# Refining a minibinder against a DUF192 protein

A phenylalanine projects from the start of a helix in the target, an archaeal DUF192 domain-containing protein. The starting design, a 71-residue minibinder, met this ring with both of its helices and laid the second across neighboring loops. All structures and binding outcomes described here were computed, not measured.

Target sequence: MAKYVEILNGNIILASKAKYLEHFLPKLKGLMFTLPLRKGKGIVLVAPGEGILETMIHMLFVFYPLDIVWLNSNYEVVDFRKMIMPFTPFVSPNKPAKYVLELAHGSIKHIKIGDKLMFKDLEEPKSKHI

Starting binder: MSVEEVKRKMREAEAEYVSDSAFIIGIVIASGGNPLVALVAAFFLGLAYMYYRATMRHLEEELEREREREQ

Folding the sequences together gives this model.
Amino acid sequence: MAKYVEILNGNIILASKAKYLEHFLPKLKGLMFTLPLRKGKGIVLVAPGEGILETMIHMLFVFYPLDIVWLNSNYEVVDFRKMIMPFTPFVSPNKPAKYVLELAHGSIKHIKIGDKLMFKDLEEPKSKHI
Amino acid sequence: MSVEEVKRKMREAEAEYVSDSAFIIGIVIASGGNPLVALVAAFFLGLAYMYYRATMRHLEEELEREREREQ
């Protein structure tokens, strides 16, 4: 069953709908063999624990560039990369992380190290009273 | 988290690794042993192993912490 989240930096929406991936095979698949992400779409890769190697990613069979953001266990930005090119075999953060955001190219505009992001669950249709 | 719950998660991580590896190997078999598919599969099997080892390392650390609390 797929889980989706909205990702915000203060009042700025970084992703309106990102797929939340915890298990190995979905994370390995990631965005392989997909059409380019629409703005506001992406995925979140959840590591088994905080670490550098635990949050290393690959771009094999991803046919378009991505913006990448790494967050620690407190949802604080520890690293980011703009425009990682297709077929890059390995990309890792400079500091330990727990979450990796893979977002459409151009999604990272006003992110800096130390920003604290918010994940909001999108499991059900929105209610006007929420 | 109890010692028993940590041990359960460790068994689940091992089962996931075995299942994931079998799936990747199955793709190679379905391709008729295609050399390019096998090469890519070898790379992904390496990643599966690294993921398994990382998961187990974090769980082993948690297990040690929980055992210390029981003393």

Each step altered the incumbent, meaning the best binder found up to that point.

## Step 1: Met50Arg/Tyr51Glu

On the binder's second helix, Met50 grazed target Met56, while Tyr51 lay against target Phe24, Lys27 and Pro48 and hydrogen-bonded to the backbone of Glu22. The Met50Arg/Tyr51Glu variant showed better predicted binding and became the incumbent.

Glu51 stayed against target Phe24 and Pro48 and formed a salt bridge with Lys27, whereas Arg50 only brushed Leu53 and Met56. The charge pair was a plausible benefit, but this step could not separate the two substitutions.

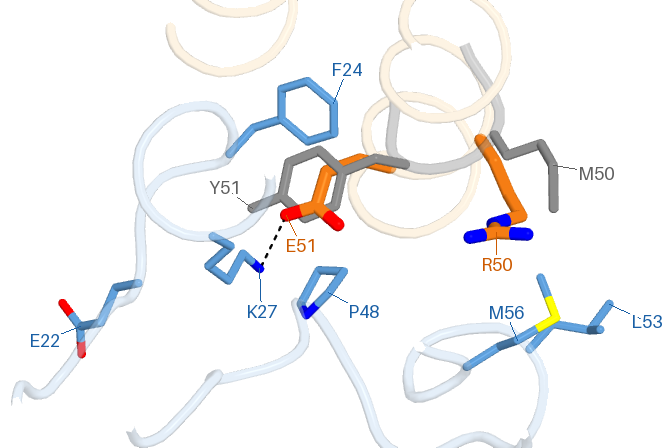
Met50Arg/Tyr51Glu, with old side chains in gray, new ones in orange, and target Glu22, Phe24, Lys27, Pro48, Leu53 and Met56 in blue. These views use one predicted model apiece and draw its polar contacts as dashes; the text goes by what most predictions agree on, which may be fewer bonds.

## Step 2: Asp20Glu/Phe23Pro

On the first helix, Asp20 rested against target Phe24 and Leu25, and Phe23 against Leu25. As for Asp20Glu/Phe23Pro, the binder ended up binding far worse in the prediction.

No reliable pose emerged. Proline may have disrupted the helix, although Glu20 could also have contributed.

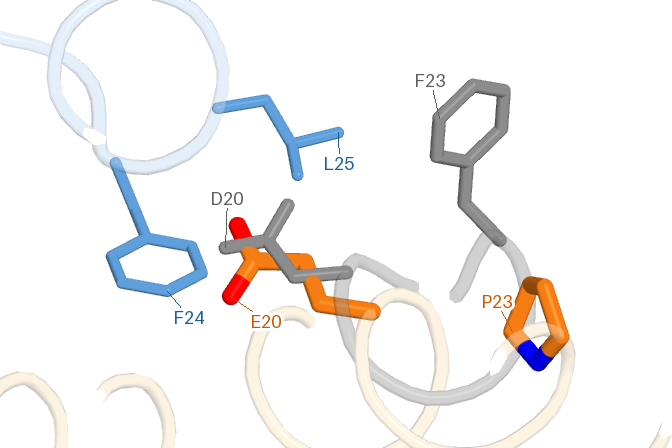
Asp20Glu/Phe23Pro with target Phe24 and Leu25.

## Step 3: Phe23Ile/Phe44Leu

Binder Phe23 touched target Leu25, and Phe44, on the second helix, touched target Leu28 and Met32. Once the binder acquired Phe23Ile/Phe44Leu, the complex was predicted to be far less stable.

Ile23 still reached target Leu25, but Leu44 kept only Leu28, and binder Ile24 and Ala54 lost their contacts. The smaller side chains probably filled the interface less well.

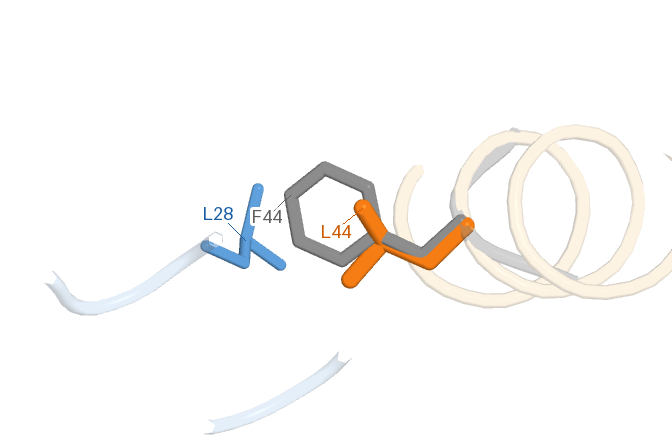
Phe44Leu beside target Leu28, with the old binder laid onto the new pose.

## Step 4: Ala48Ile/Arg57Gly

Along the second helix, Ala48 sat against target Phe24, and Arg57 formed a salt bridge with target Glu54. The Ala48Ile/Arg57Gly variant showed much poorer predicted binding.

The binder could not be placed with confidence. Isoleucine may have crowded the target's ring, while glycine removed a charge and may have loosened the helix.

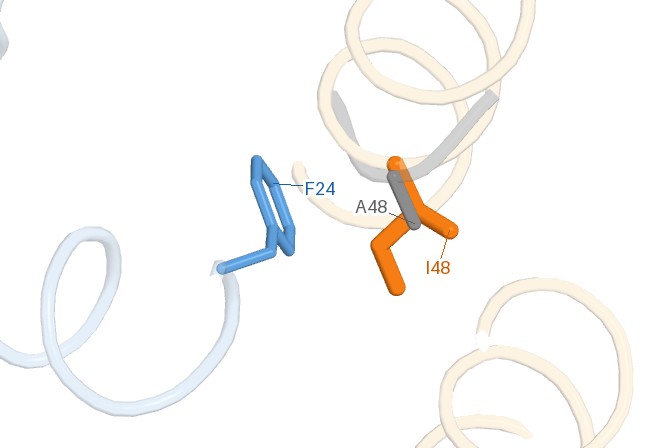
Ala48Ile with target Phe24.

## Step 5: Glu16Thr/Phe43Val

In the incumbent, first-helix Glu16 hydrogen-bonded to target His23, and second-helix Phe43 leaned on target Leu60. With Glu16Thr/Phe43Val, the binder ended up with weaker computed binding.

Thr16 made no lasting contact, and Val43 only skimmed target Phe90. Both replacements were shorter and branched near the backbone, which could have cost reach and helix stability.

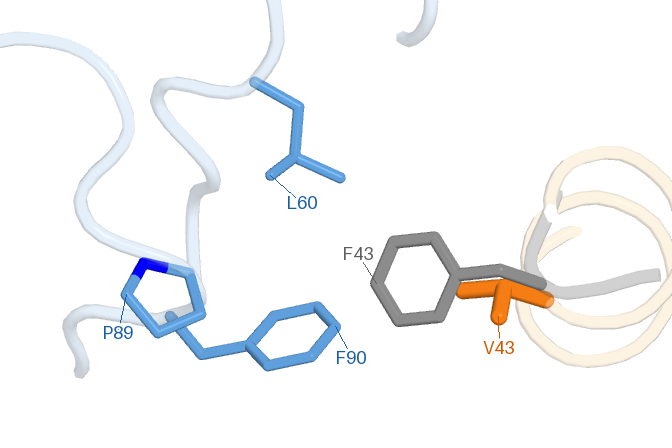
Phe43Val with target Leu60, Pro89 and Phe90.

## Step 6: Asp20Asn/Thr55Phe

Binder Asp20 met target Phe24 and Leu25, while second-helix Thr55 just reached target Pro48. When the binder acquired Asp20Asn/Thr55Phe, the modelled complex became less stable.

Asn20 kept both partners and Phe55 settled against target Pro48. Elsewhere, some contacts formed, while binder Glu16 and Ile24 lost theirs. These mixed changes did not explain the decline.

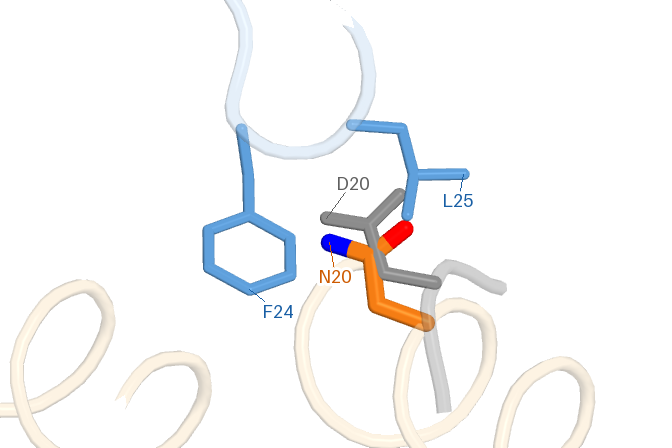
Asp20Asn with target Phe24 and Leu25.

## Step 7: Glu16Val/Phe43Ile

This step again replaced Glu16, which bonded to target His23, and Phe43, which touched target Leu60. The Glu16Val/Phe43Ile variant showed poorer predicted binding.

Neither new residue held a steady contact. Hydrophobic character apparently could not make up for lost reach, though the share of each substitution remained unknown.

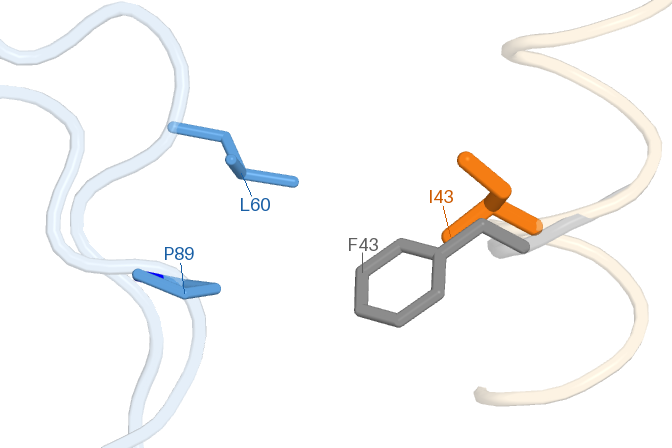
Phe43Ile with target Leu60 and Pro89.

## Step 8: Leu47Phe

Leu47, on the binder's second helix, touched only target Phe24. As for Leu47Phe, the binder ended up binding better in the prediction, and this variant became the incumbent.

Phe47 retained target Phe24 and added Leu28, Met56, Ile57, His58 and Phe90. Binder Phe43 also gained target His58 and Pro89, although Glu16 and Ile24 lost their contacts. The larger ring likely filled space between the target's helix and loops that leucine had left open.

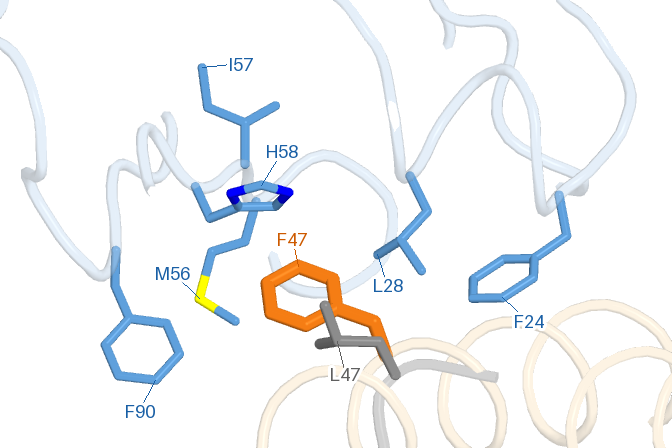
Leu47Phe with target Phe24, Leu28, Met56, Ile57, His58 and Phe90.

## Step 9: Phe44Leu

Binder Phe44 now lay against target Leu28, Met32, His58 and Leu60. With Phe44Leu alone, the complex was expected to be far less stable.

Leu44 reached only target Leu28, as in step 3. The broad ring seemed necessary to span this patch, even though leucine is also hydrophobic.

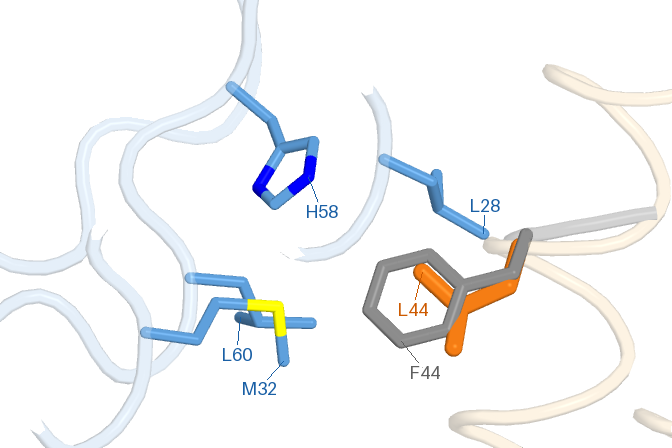
Phe44Leu with target Leu28, Met32, His58 and Leu60.

## Step 10: Asp20Trp

Binder Asp20 sat by target Phe24 and Leu25, where the target's helix begins. The Asp20Trp variant showed far poorer computed binding.

Trp20 touched the same pair, but binder Phe23 lost target Leu25 and Phe47 lost target Phe24. The bulky indole may have disturbed the surrounding fit, besides removing a negative charge.

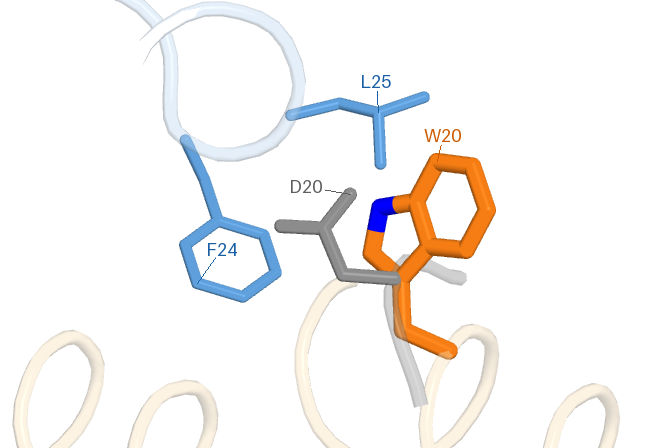
Asp20Trp with target Phe24 and Leu25.

## Step 11: Asp20Phe/Phe44Trp

Asp20 bordered target Phe24 and Leu25, and Phe44 covered target Leu28, Met32, His58 and Leu60. Given Asp20Phe/Phe44Trp, the binder ended up with much weaker predicted binding.

Phe20 added target Leu28, but Trp44 lost His58 and Leu60. The two contacts lost in step 10 vanished again, as did the Arg57 salt bridge. Either enlarged side chain could have shifted the binder.

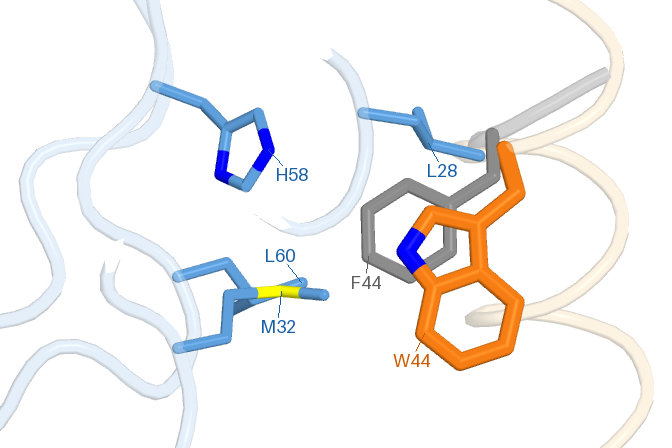
Phe44Trp with target Leu28, Met32, His58 and Leu60.

## Step 12: Arg50Met

In this incumbent, Arg50 hydrogen-bonded to the backbone of target Leu53 and Met56 and lay along Leu53 and Glu54. After the reversion Arg50Met, the modelled complex was about as stable as before, and the incumbent kept its place.

Met50 rested on target Met56, while binder His58 regained a contact with target Gly49 and a hydrogen bond to Glu54. These gains may have offset the lost bonds, and arginine appeared dispensable.

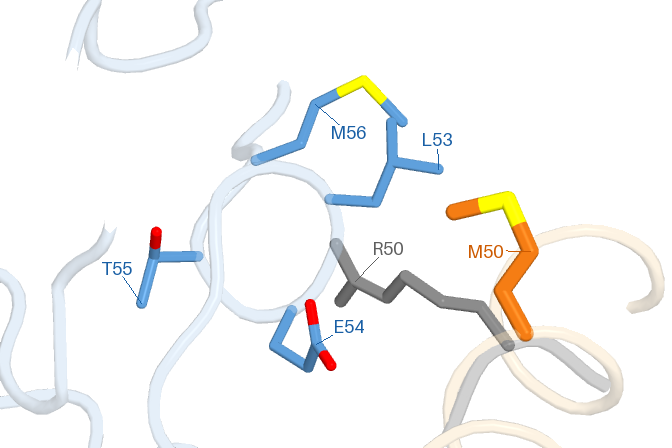
Arg50Met with target Leu53, Glu54, Thr55 and Met56.

## Step 13: Glu51Tyr

Binder Glu51 paired with target Lys27 and touched Phe24 and Pro48. The Glu51Tyr variant, which undid the other half of step 1, showed far poorer predicted binding.

Tyr51 touched the same residues without the salt bridge, and binder Phe47 lost target Ile57. Together with step 12, this suggested that glutamate had supplied the gain in step 1.

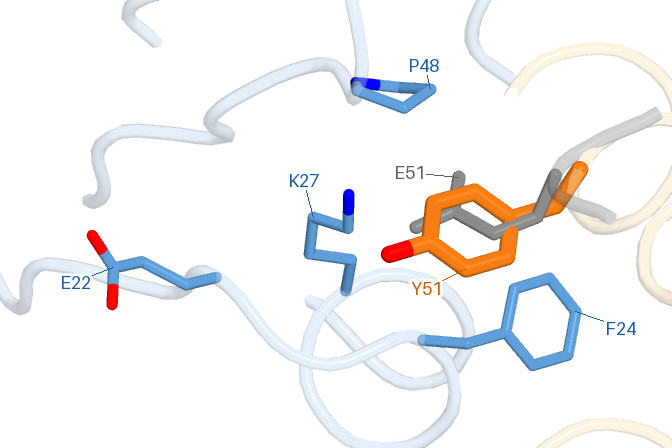
Glu51Tyr with target Glu22, Phe24, Lys27 and Pro48.

## Step 14: Phe47Val

Binder Phe47 linked the target's helical Phe24 and Leu28 with loop residues Met56, Ile57, His58 and Phe90. As for Phe47Val, the binder ended up binding far worse in the computation.

Val47 kept only target Phe24, and binder Phe43 lost the contacts it had gained in step 8. Like leucine, valine was probably too small to bridge the gap.

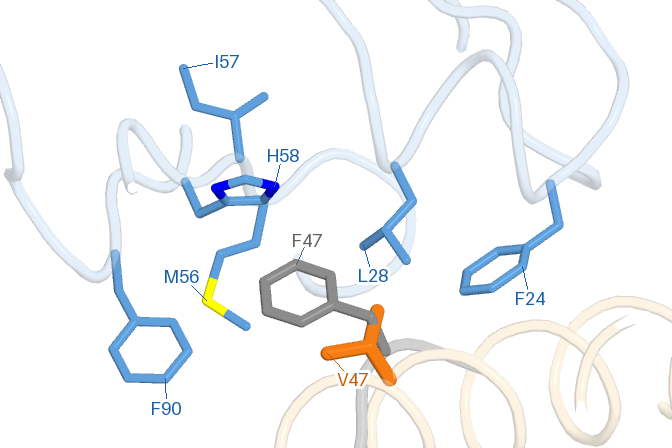
Phe47Val with target Phe24, Leu28, Met56, Ile57, His58 and Phe90.

## Step 15: Glu51Ser

Binder Glu51 extended along target Phe24 and Pro48 to its charge partner, Lys27. Once the binder acquired Glu51Ser, the complex was predicted to be much less stable.

Ser51 touched only target Phe24. A large and a small neutral residue had now both fared badly here, pointing to the importance of the charge.

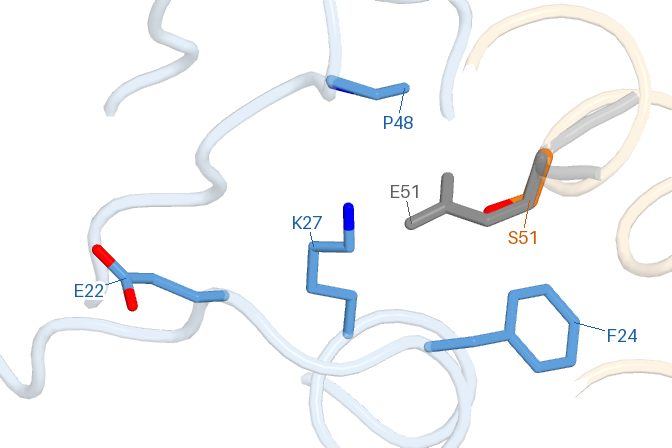
Glu51Ser with target Glu22, Phe24, Lys27 and Pro48.

## Step 16: Phe43Asn

Binder Phe43 nestled among target His58, Leu60, Pro89 and Phe90. The Phe43Asn variant showed poorer modelled binding.

Asn43 kept target Leu60 and hydrogen-bonded to the backbone of Pro89, but lost His58 and Phe90. A new polar bond apparently did not repay the loss of aromatic packing.

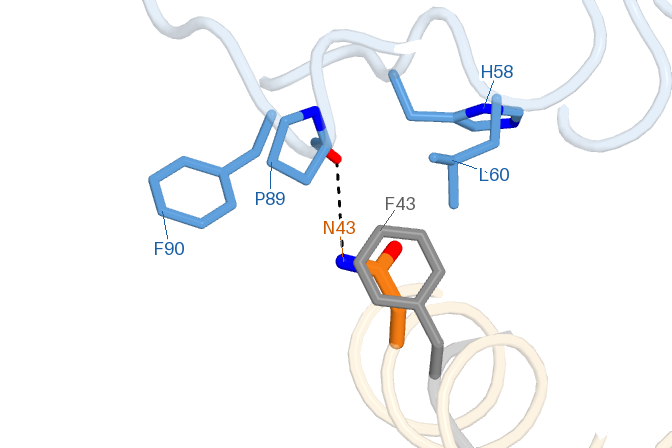
Phe43Asn with target His58, Leu60, Pro89 and Phe90.

## Step 17: Asp20Ala

Binder Asp20 still adjoined target Phe24 and Leu25. With Asp20Ala, the binder ended up with far weaker predicted binding.

Ala20 lost target Leu25, and binder Phe47 lost target Phe24. Excess bulk therefore could not explain every setback at this position. Aspartate's short, negative side chain may have suited the partial positive charge at the start of the target's helix, though the contacts did not establish this.

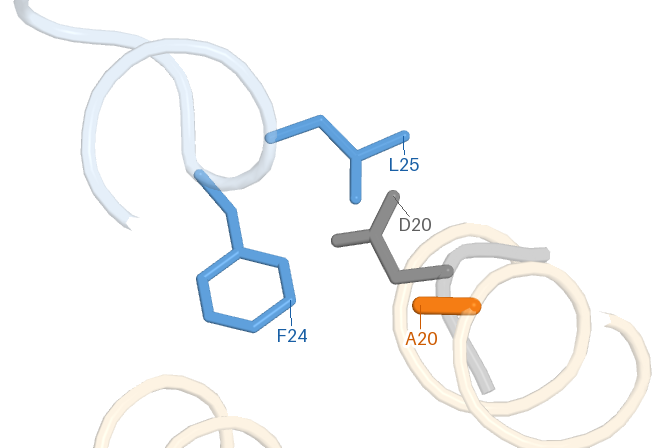
Asp20Ala with target Phe24 and Leu25.

## The resulting design

The best design was the incumbent from step 8, carrying Leu47Phe/Met50Arg/Tyr51Glu. It was predicted to bind far better than the starting binder, with a confidently modelled interface.

Final binder: MSVEEVKRKMREAEAEYVSDSAFIIGIVIASGGNPLVALVAAFFLGFAYREYRATMRHLEEELEREREREQ

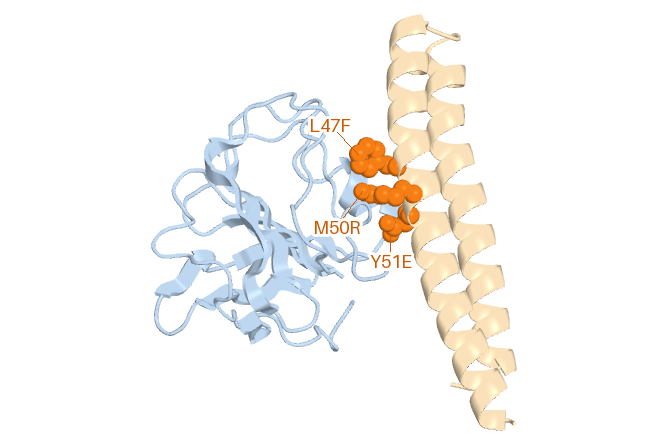
The whole final complex, with the target in pale blue, the binder in pale orange, and binder Phe47, Arg50 and Glu51 as orange spheres.

## What this target wants from a binder

The predictions favored phenylalanines at binder positions 43, 44 and 47, covering the largely hydrophobic surface between the target's helix and loops. They also favored two acidic residues: glutamate at 51, paired with target Lys27, and aspartate at 20, beside target Phe24 and Leu25. Position 50 accepted either arginine or methionine.

The predictions disfavored shrinking any of the three rings, making position 51 neutral, or exchanging Asp20 for a bulky or a tiny side chain. Proline at 23, tryptophan at 44, isoleucine at 48 and glycine at 57 also appeared in much poorer variants, but only alongside a second substitution, so the case for avoiding each was less certain.